Side-chain swaps in a minibinder against a DUF3168 domain-containing protein

The target was a DUF3168 domain-containing protein, or possibly one domain of it, with the sequence: MTDLIKYVDKFLKDIFEPYEADVYYQEADKEVIKLPYVVYDSQSDAISRVREDFVFTVHIWGHEADILIRDEASQKIKDYIKDGTLKTQCVPMTIAVDFIGRSDVPVEDQQIRVKEVRFRVRYYDM

The starting design was a 77-residue minibinder with the sequence: QSMNELFQEILDANPENAARAAARFILRNGLLEDDADYQHIVKMVRANYSEKRGIEYDDVSDEQIRQMIRDEAAKLQ

The two are predicted to dock like this:
Amino acid sequence: MTDLIKYVDKFLKDIFEPYEADVYYQEADKEVIKLPYVVYDSQSDAISRVREDFVFTVHIWGHEADILIRDEASQKIKDYIKDGTLKTQCVPMTIAVDFIGRSDVPVEDQQIRVKEVRFRVRYYDM
Amino acid sequence: QSMNELFQEILDANPENAARAAARFILRNGLLEDDADYQHIVKMVRANYSEKRGIEYDDVSDEQIRQMIRDEAAKLQ
């Protein structure tokens, strides 16, 4: 796990701790998962010798009745990206963070809701 | 303004505005050219210049960027 992923992991875990939602990198532990929970992953592209862009995709899984938790947590992610909280937590790393968007992800189980949140981290190793 | 806020402003600007943003921050905070923060800002402006002009980062010199920043600082005086 890169240093950037360690910071993003902590960022997400801090946001979701008040909701008692476990946060998983890449895949949830199906043996012990309970709603609500969060799974996130990243994909990166080397843009130049000194720049790598990471796109983080966060899936917030919850019971349909808990829609407020998904809406509030997704808004916290957006707000903390916009106000520089994630950038501040990542010092001394040189990054810029951009909110991409959020959407609802359709699932077959009518009692389950998934909200997707995406953001980009431009990482510079200069 | 923090260094992180400056970095975001620099990377989203054209090279002239990036150099001006750097110069304003340097003057406001009294940074000297041998300060670590000054050198970090030079790298930020260099990365922006490289991206906006399509020039490899290693082909853009720190001194060129330092001179751009000095020129903008002079305009602000």
């Amino acid at each position: 796990m890169t240093d950037l992923i360690k910071y993003v992991d902590k960022f997400l875990k801090d946001i979701f701790e008040p909701y008692e939602a476990d946060v998983y990198y890449q895949e949830a532990d199906k043996e012990v998962i309970k709603l609500p929970y969060v799974v996130y992953d990243s994909q990166s592209d080397a843009i130049s010798r000194v720049r790598e862009d990471f796109v983080f995709t966060v899936h917030i899984w919850g019971h349909e009745a808990d829609i407020l938790i998904r809406d509030e947590a997704s808004q916290k992610i957006k707000d903390y990206i916009k106000d520089g909280t994630l950038k501040t937590q990542c010092v001394p790393m040189t990054i810029a963070v951009d909110f991409i968007g959020r959407s609802d992800v359709p699932v077959e189980d009518q009692q389950i809701r998934v909200k997707e949140v995406r953001f980009r981290v431009r990482y510079y190793d200069m | 303004q923090s260094m992180n806020e400056l970095f975001q402003e620099i990377l989203d600007a054209n090279p002239e505005n990036a150099a001006r943003a750097a110069a304003r921050f340097i003057l406001r905070n009294g940074l000297l050219e041998d300060d670590a923060d000054y050198q970090h800002i030079v790298k930020m402006v260099r990365a922006n210049y490289s991206e906006k002009r399509g020039i490899e980062y290693d082909d853009v010199s720190d001194e060129q960027i330092r001179q751009m920043i000095r020129d903008e600082a002079a305009k602000l005086q």

The site centred on target strand residues R51, T94 to D98, R122 and Y124. Around them lay helical K87 and T88 and loop residues R49, V50, V91 to M93 and M126. Helix 1 of the starting binder placed N4 against target K87 and L11 against Y124, while Q8 hydrogen-bonded to D98 and D12 formed a salt bridge with R122. From binder helix 3, H40 hydrogen-bonded to target T94, K43 rested on M126, A47 met Y124, and E51 engaged both R51 and Y124. In a binder loop, Y57 lay against target V50 and M126, and D58 paired with R49.

All structures and effects on binding were computational predictions, and none was measured. Each candidate carried one or more swaps in the binder and was compared with the current lead, initially the starting design.

Incorporating F7L was predicted to leave affinity about the same. F7, in helix 1, had only grazed target T94 and I95, and the leucine only grazed K87, while binder N4 gained a hydrogen bond to target T88. One marginal hydrophobic contact appeared to have replaced another, and the starting design remained the lead.

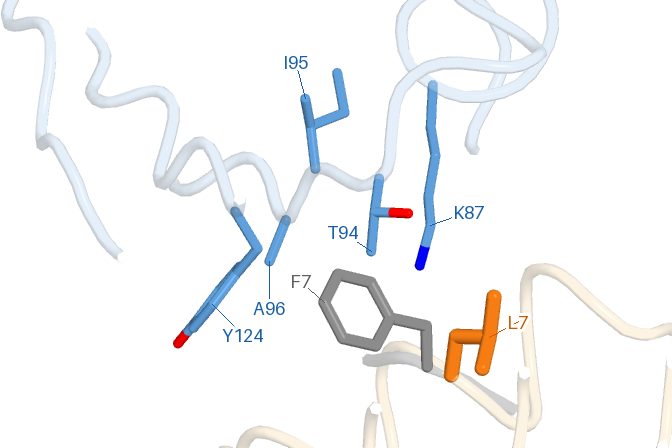
F7L near target K87, T94 and I95, with the old side chain in gray, the new one in orange and target residues in blue. Each close-up shows one of several predicted models, with close polar atoms joined by dashes; the description keeps to bonds found in a majority of the models.

Versus the current lead, L11M/D34S/H40F bound better in the model. Methionine at position 11 of helix 1 kept the leucine's contact with target Y124, and loop position 34 made no lasting contact as either residue. In helix 3, F40 lay against target T94 in place of the histidine's hydrogen bond, and binder Q8 newly settled against A96. Added nonpolar contact with the strand may have helped, although no swap could be credited individually. This candidate became the lead.

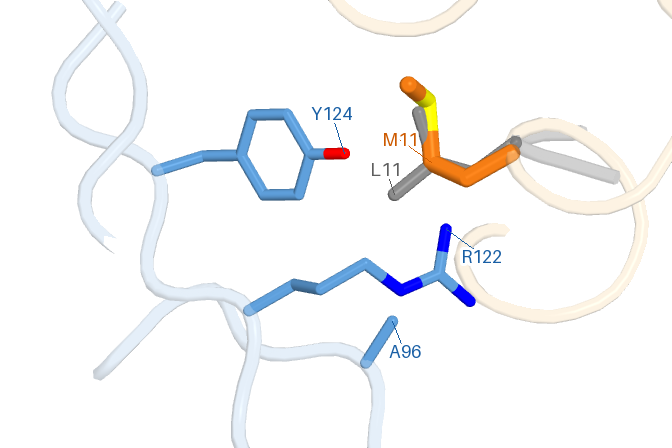
L11M beside target A96, R122 and Y124.

Following R28E, the binder was expected to hold the target about as strongly as before. Position 28, in helix 2, had no persistent contact with the target before or after, which probably explained why a full charge reversal mattered so little. The swap was not kept.

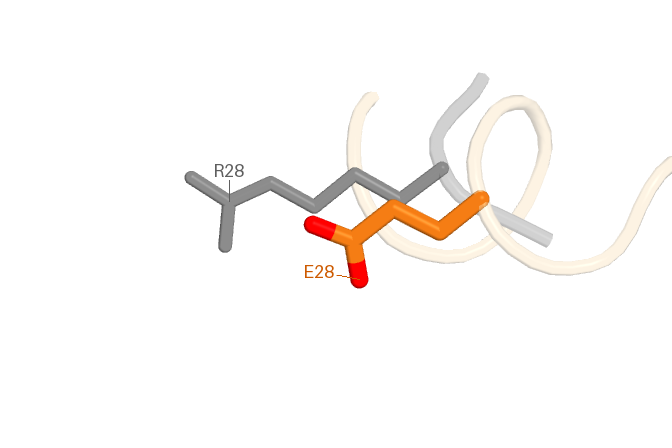
R28E, with no target residue near enough to be drawn.

When given R46K, the binder was predicted to bind the target better. The swap preserved a positive charge in helix 3, and neither side chain engaged the target consistently. Elsewhere, binder F40 gained contact with target M126 and binder A47 lost contact with Y124. These shifts suggested a small resettling of the helix but did not clearly explain the gain. K46 was carried forward.

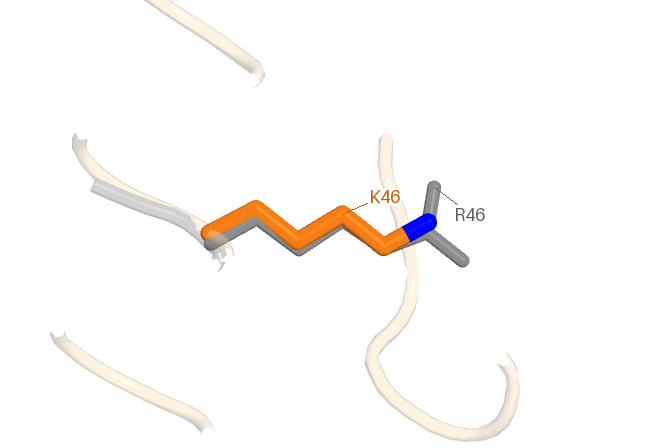
R46K, with no target residue within drawing range.

Incorporating M11W/K43W greatly reduced predicted affinity. In the lead, M11 of helix 1 sat against target Y124 and K43 of helix 3 against M126, whereas the candidate could not be placed on the target with confidence. Rigid indole rings may have been too bulky where flexible chains had fitted, but either swap could have been responsible. Both were dropped.

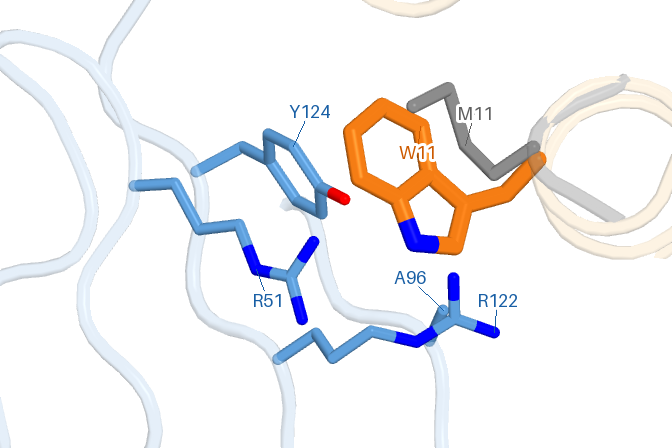
M11W overlaid on the lead's pose, near target R51, A96, R122 and Y124.

Against the current lead, F7L/Q8F/K43S was computed to bind far worse. By this stage binder F7 rested on target T94, I95 and Y124, Q8 lay along K87 and A96 and hydrogen-bonded to the V97 backbone, and K43 covered M126. The candidate had no reliable binding geometry. Phenylalanine could not supply the glutamine's hydrogen bond, and serine offered little of the lysine's reach. F7L had been neutral earlier, but in a design where F7 made less contact, so it could not be excluded as a cause. The lead was unchanged.

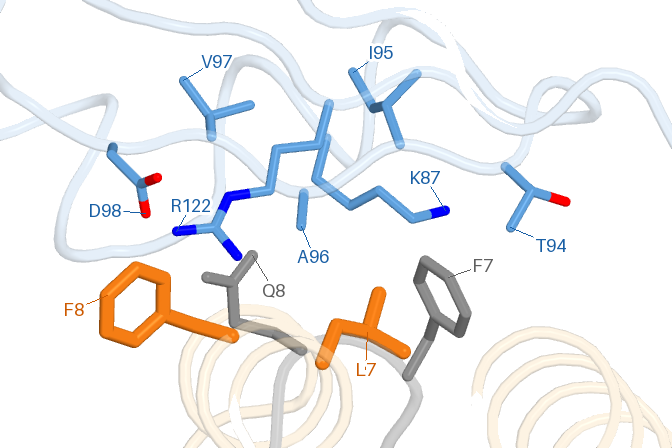
Q8F and F7L beside target K87, T94 to D98 and R122.

After F7Y/Y57F, modelled binding was much weaker. The pair added a hydroxyl to the helix 1 ring that contacted target T94, I95 and Y124, and removed one from the loop ring against V50 and M126. No dependable complex emerged. Burying a new hydroxyl at position 7 could have been costly, but the two effects were not separable, and neither swap was retained.

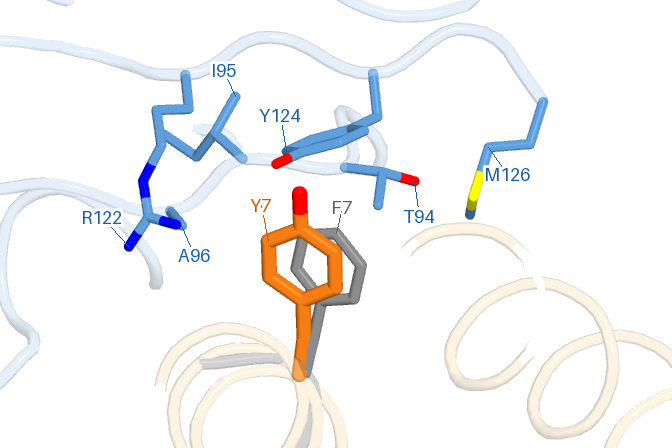
F7Y superimposed on the lead's pose, near target T94, I95, A96 and Y124.

With D12Q, the binder was expected to bind the target far worse. D12, in helix 1, had formed a salt bridge with target R122 while lying close to the like-charged D98. Neutral glutamine removed that repulsion but only brushed R122, and although binder A47 regained contact with Y124, the candidate was rejected. This single swap implied that the salt bridge was worth considerably more than the nearby acid cost.

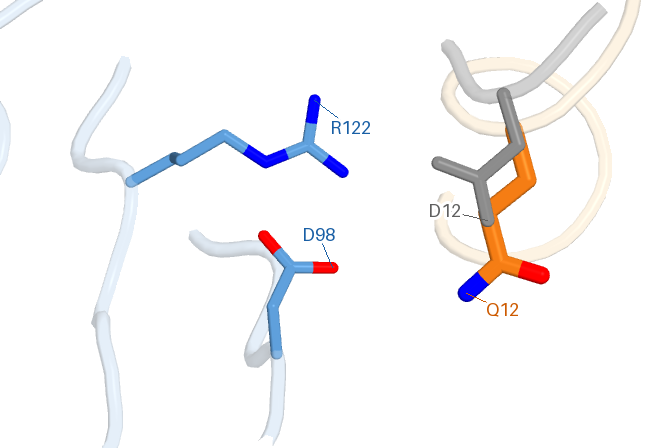
D12Q between target D98 and R122.

Introducing N4S/Q8N/E51D sharply lowered predicted affinity. In helix 1, N4 had only skimmed target K87, T88 and V91, but Q8 had reached the V97 backbone. In helix 3, E51 had made a salt bridge with target R51 and a hydrogen bond to Y124. Each replacement was polar but shorter, and the resulting complex was too uncertain to interpret. Lost reach at position 8 or 51 was a plausible cause, and the lead stood.

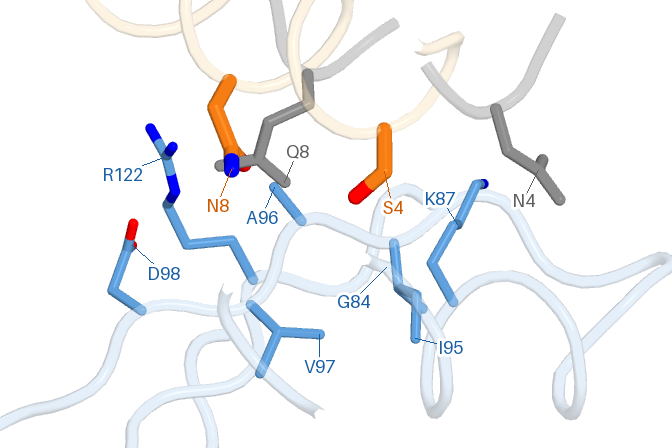
Q8N and N4S near target G84, K87, A96, V97 and D98.

Relative to the current lead, F40Q/E51L/Y57N bound far worse in the prediction. It removed the binder's aromatic rings from target T94 and M126 (position 40) and from V50 and M126 (position 57), along with the acid that paired with target R51. No trustworthy placement was found. Losing nonpolar cover and a charge pair together could have accounted for this, without implicating any one swap, and the set was discarded.

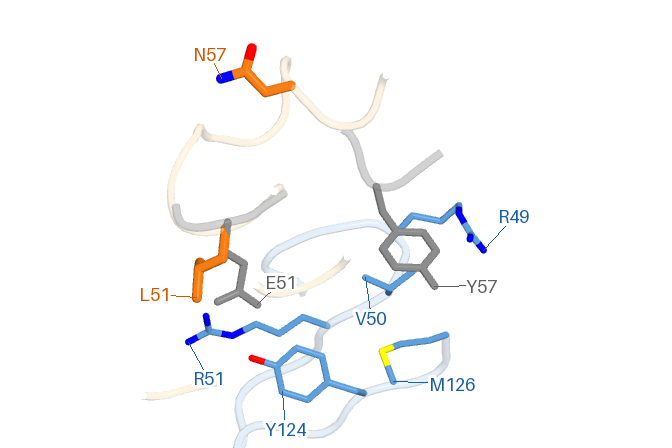
E51L and Y57N laid onto the lead's pose, beside target R49, V50, R51, Y124 and M126.

Following N4P, the binder was predicted to bind more strongly. The asparagine had lightly touched target K87, T88 and V91, and the proline lightly touched K87 and V91, so the contacts did not account for the gain. Proline is often well accommodated at the start of a helix and may have steadied this end of helix 1. The candidate became the lead.

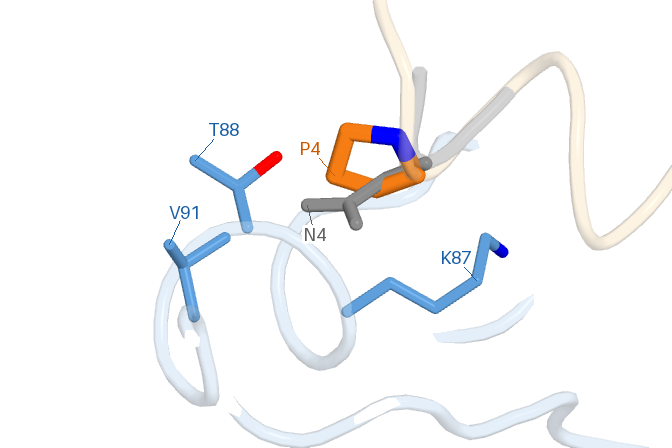
N4P near target K87, T88 and V91.

Given M11A/F40R, the binder was expected to bind the target better. Position 11 gave up its contact with target Y124 and instead hydrogen-bonded to R122 through its backbone. R40 exchanged the phenylalanine's contacts with target T94 and M126 for hydrogen bonds to T94 and the P92 backbone. Binder M44 now rested against Y124 and M126, and P4 sat more firmly on K87. In return, binder F7 lost I95 and Y124, and E51 lost its hydrogen bond to Y124. The small alanine may have let helix 1 approach R122 while the long arginine reached polar partners, but their contributions were not isolated. Both were carried forward.

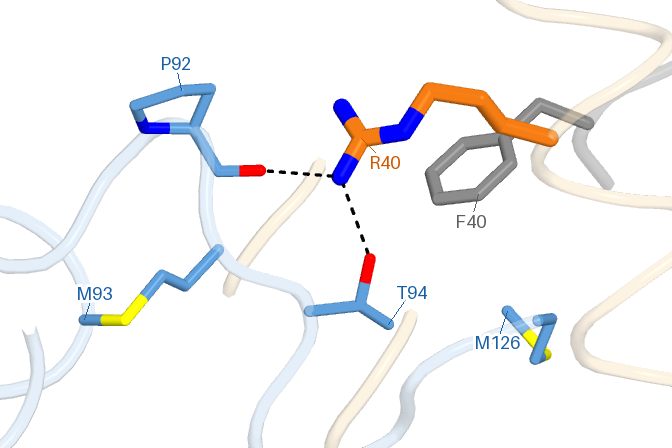
F40R beside target P92, M93, T94 and M126.

Incorporating A11P/D58N caused a large fall in predicted affinity. The backbone of binder A11 had bonded to target R122, and loop residue D58 had formed a salt bridge with R49. The candidate could not be docked convincingly. Unlike at position 4, a proline this far into helix 1 would probably distort it, and asparagine lacked the charge to pair with R49. Either could have sufficed, and neither was kept.

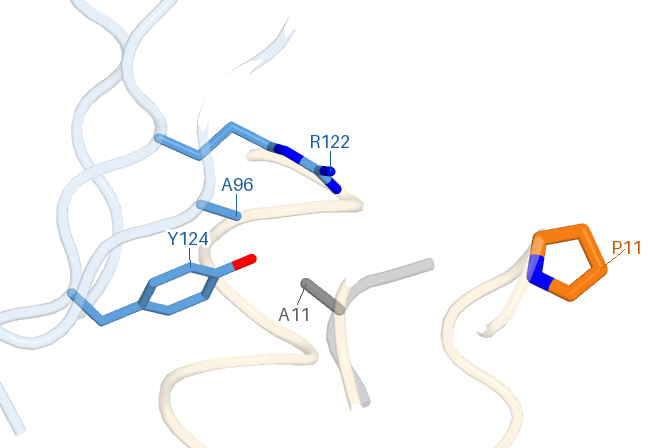
A11P overlaid on the lead's pose, near target A96, R122 and Y124.

Compared with the current lead, A47R was modelled as binding far worse. In that lead, the methyl group of A47 in helix 3 sat directly against target Y124, and with arginine the binder had no well-defined position on the target. The site probably lacked room for a long, charged side chain, so alanine was retained.

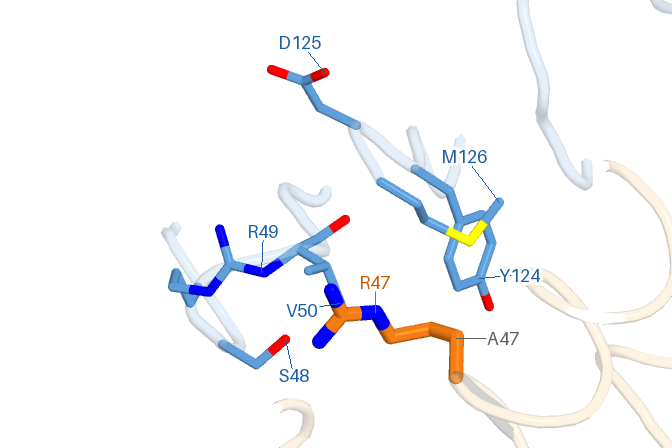
A47R superimposed on the lead's pose, among target S48, R49, V50, Y124, D125 and M126.

After D12E/R40M, computed binding was much weaker. E12 stayed close to the like-charged target D98 but no longer bridged to R122, suggesting that an acid of the wrong length kept the penalty without the benefit. M40 lost the arginine's hydrogen bonds to target P92 and T94 and made only glancing contact with T94 and M126. Binder Q8 also lost a hydrogen bond it had been making to K87. The damage could not be apportioned between the swaps, and both were rejected.

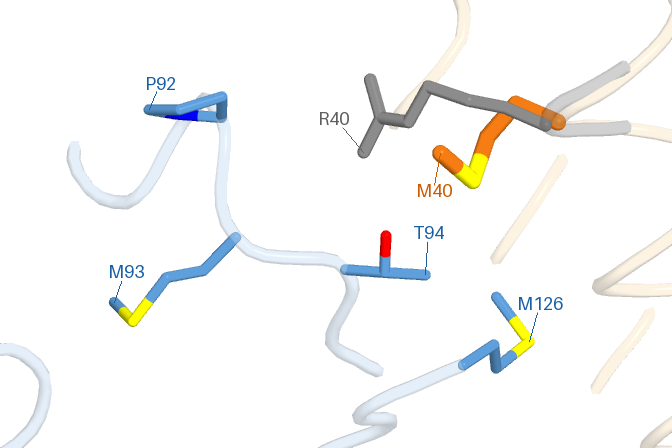
R40M near target P92, M93, T94 and M126.

With E51R, the binder was predicted to bind the target far worse. The glutamate in helix 3 had lain against the target's R51 and formed a salt bridge with it, whereas the candidate gave no credible bound arrangement. Replacing an attractive pair with facing positive charges was the likely cause, and the glutamate stayed.

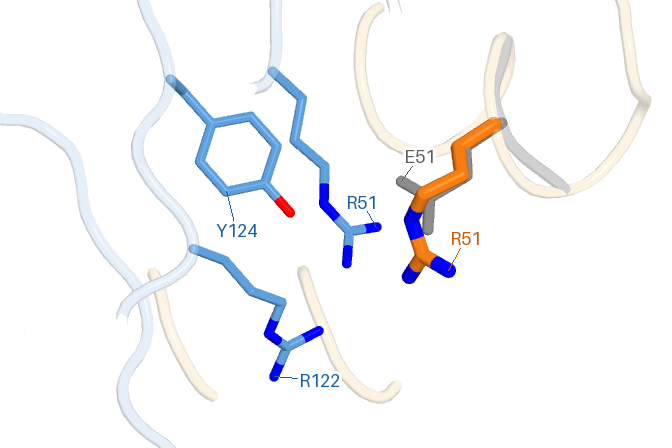
Binder E51R laid onto the lead's pose, near target R51, R122 and Y124.

Introducing Q8H greatly reduced predicted affinity. The histidine in helix 1 kept the glutamine's hydrogen bond to target K87 and its contacts with K87 and A96, but it merely rested against V97 instead of bonding to its backbone. The backbone hydrogen bond from binder A11 to target R122 also disappeared. The flexible glutamine amide seemed to fit the exposed strand backbone in a way the ring could not, and the swap was not adopted.

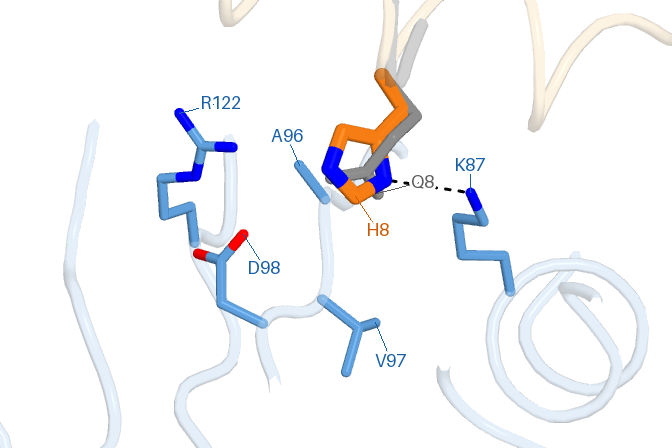
Q8H beside target K87, A96, V97, D98 and R122.

The best design overall differed from the start by N4P/L11A/D34S/H40R/R46K. It was predicted to bind far better than the starting design, with a confidently modelled interface. Its sequence was: QSMPELFQEIADANPENAARAAARFILRNGLLESDADYQRIVKMVKANYSEKRGIEYDDVSDEQIRQMIRDEAAKLQ

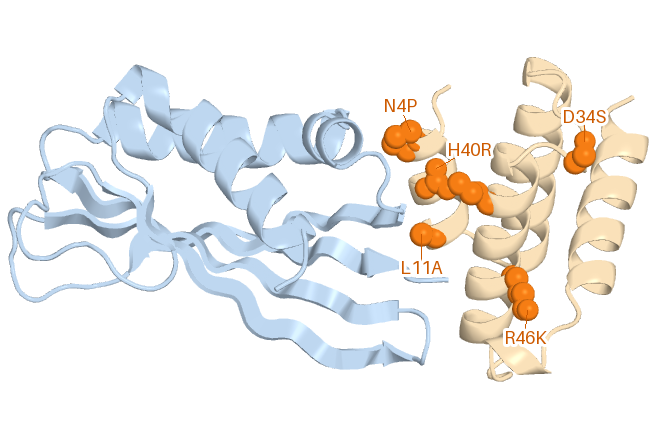
The final complex, with the target in pale blue, the binder in pale orange and side chains that differ from the start as orange spheres.

Overall, the predictions favored precisely placed polar groups around a close-fitting nonpolar patch. Single swaps gave the clearest support to binder Q8 for the target's V97 backbone, a short acid at 12 for R122, an acid at 51 for R51, and a small residue at 47 against Y124. They also favored proline at 4 and lysine at 46, for less evident reasons. Alanine at 11 and arginine at 40, bonding to target R122 and to P92 and T94 respectively, were favored as a pair. Binder F7 on T94, K43, M44 and Y57 around M126, and D58 opposite R49 completed the interface, although their individual importance was not established. The predictions argued against neutralizing D12, reversing the charge at 51, or placing arginine at 47 or histidine at 8. With less certainty, since they came in combinations, they also disfavored tryptophan or proline at 11, tryptophan at 43, and changes in side-chain length at 8, 12 and 51.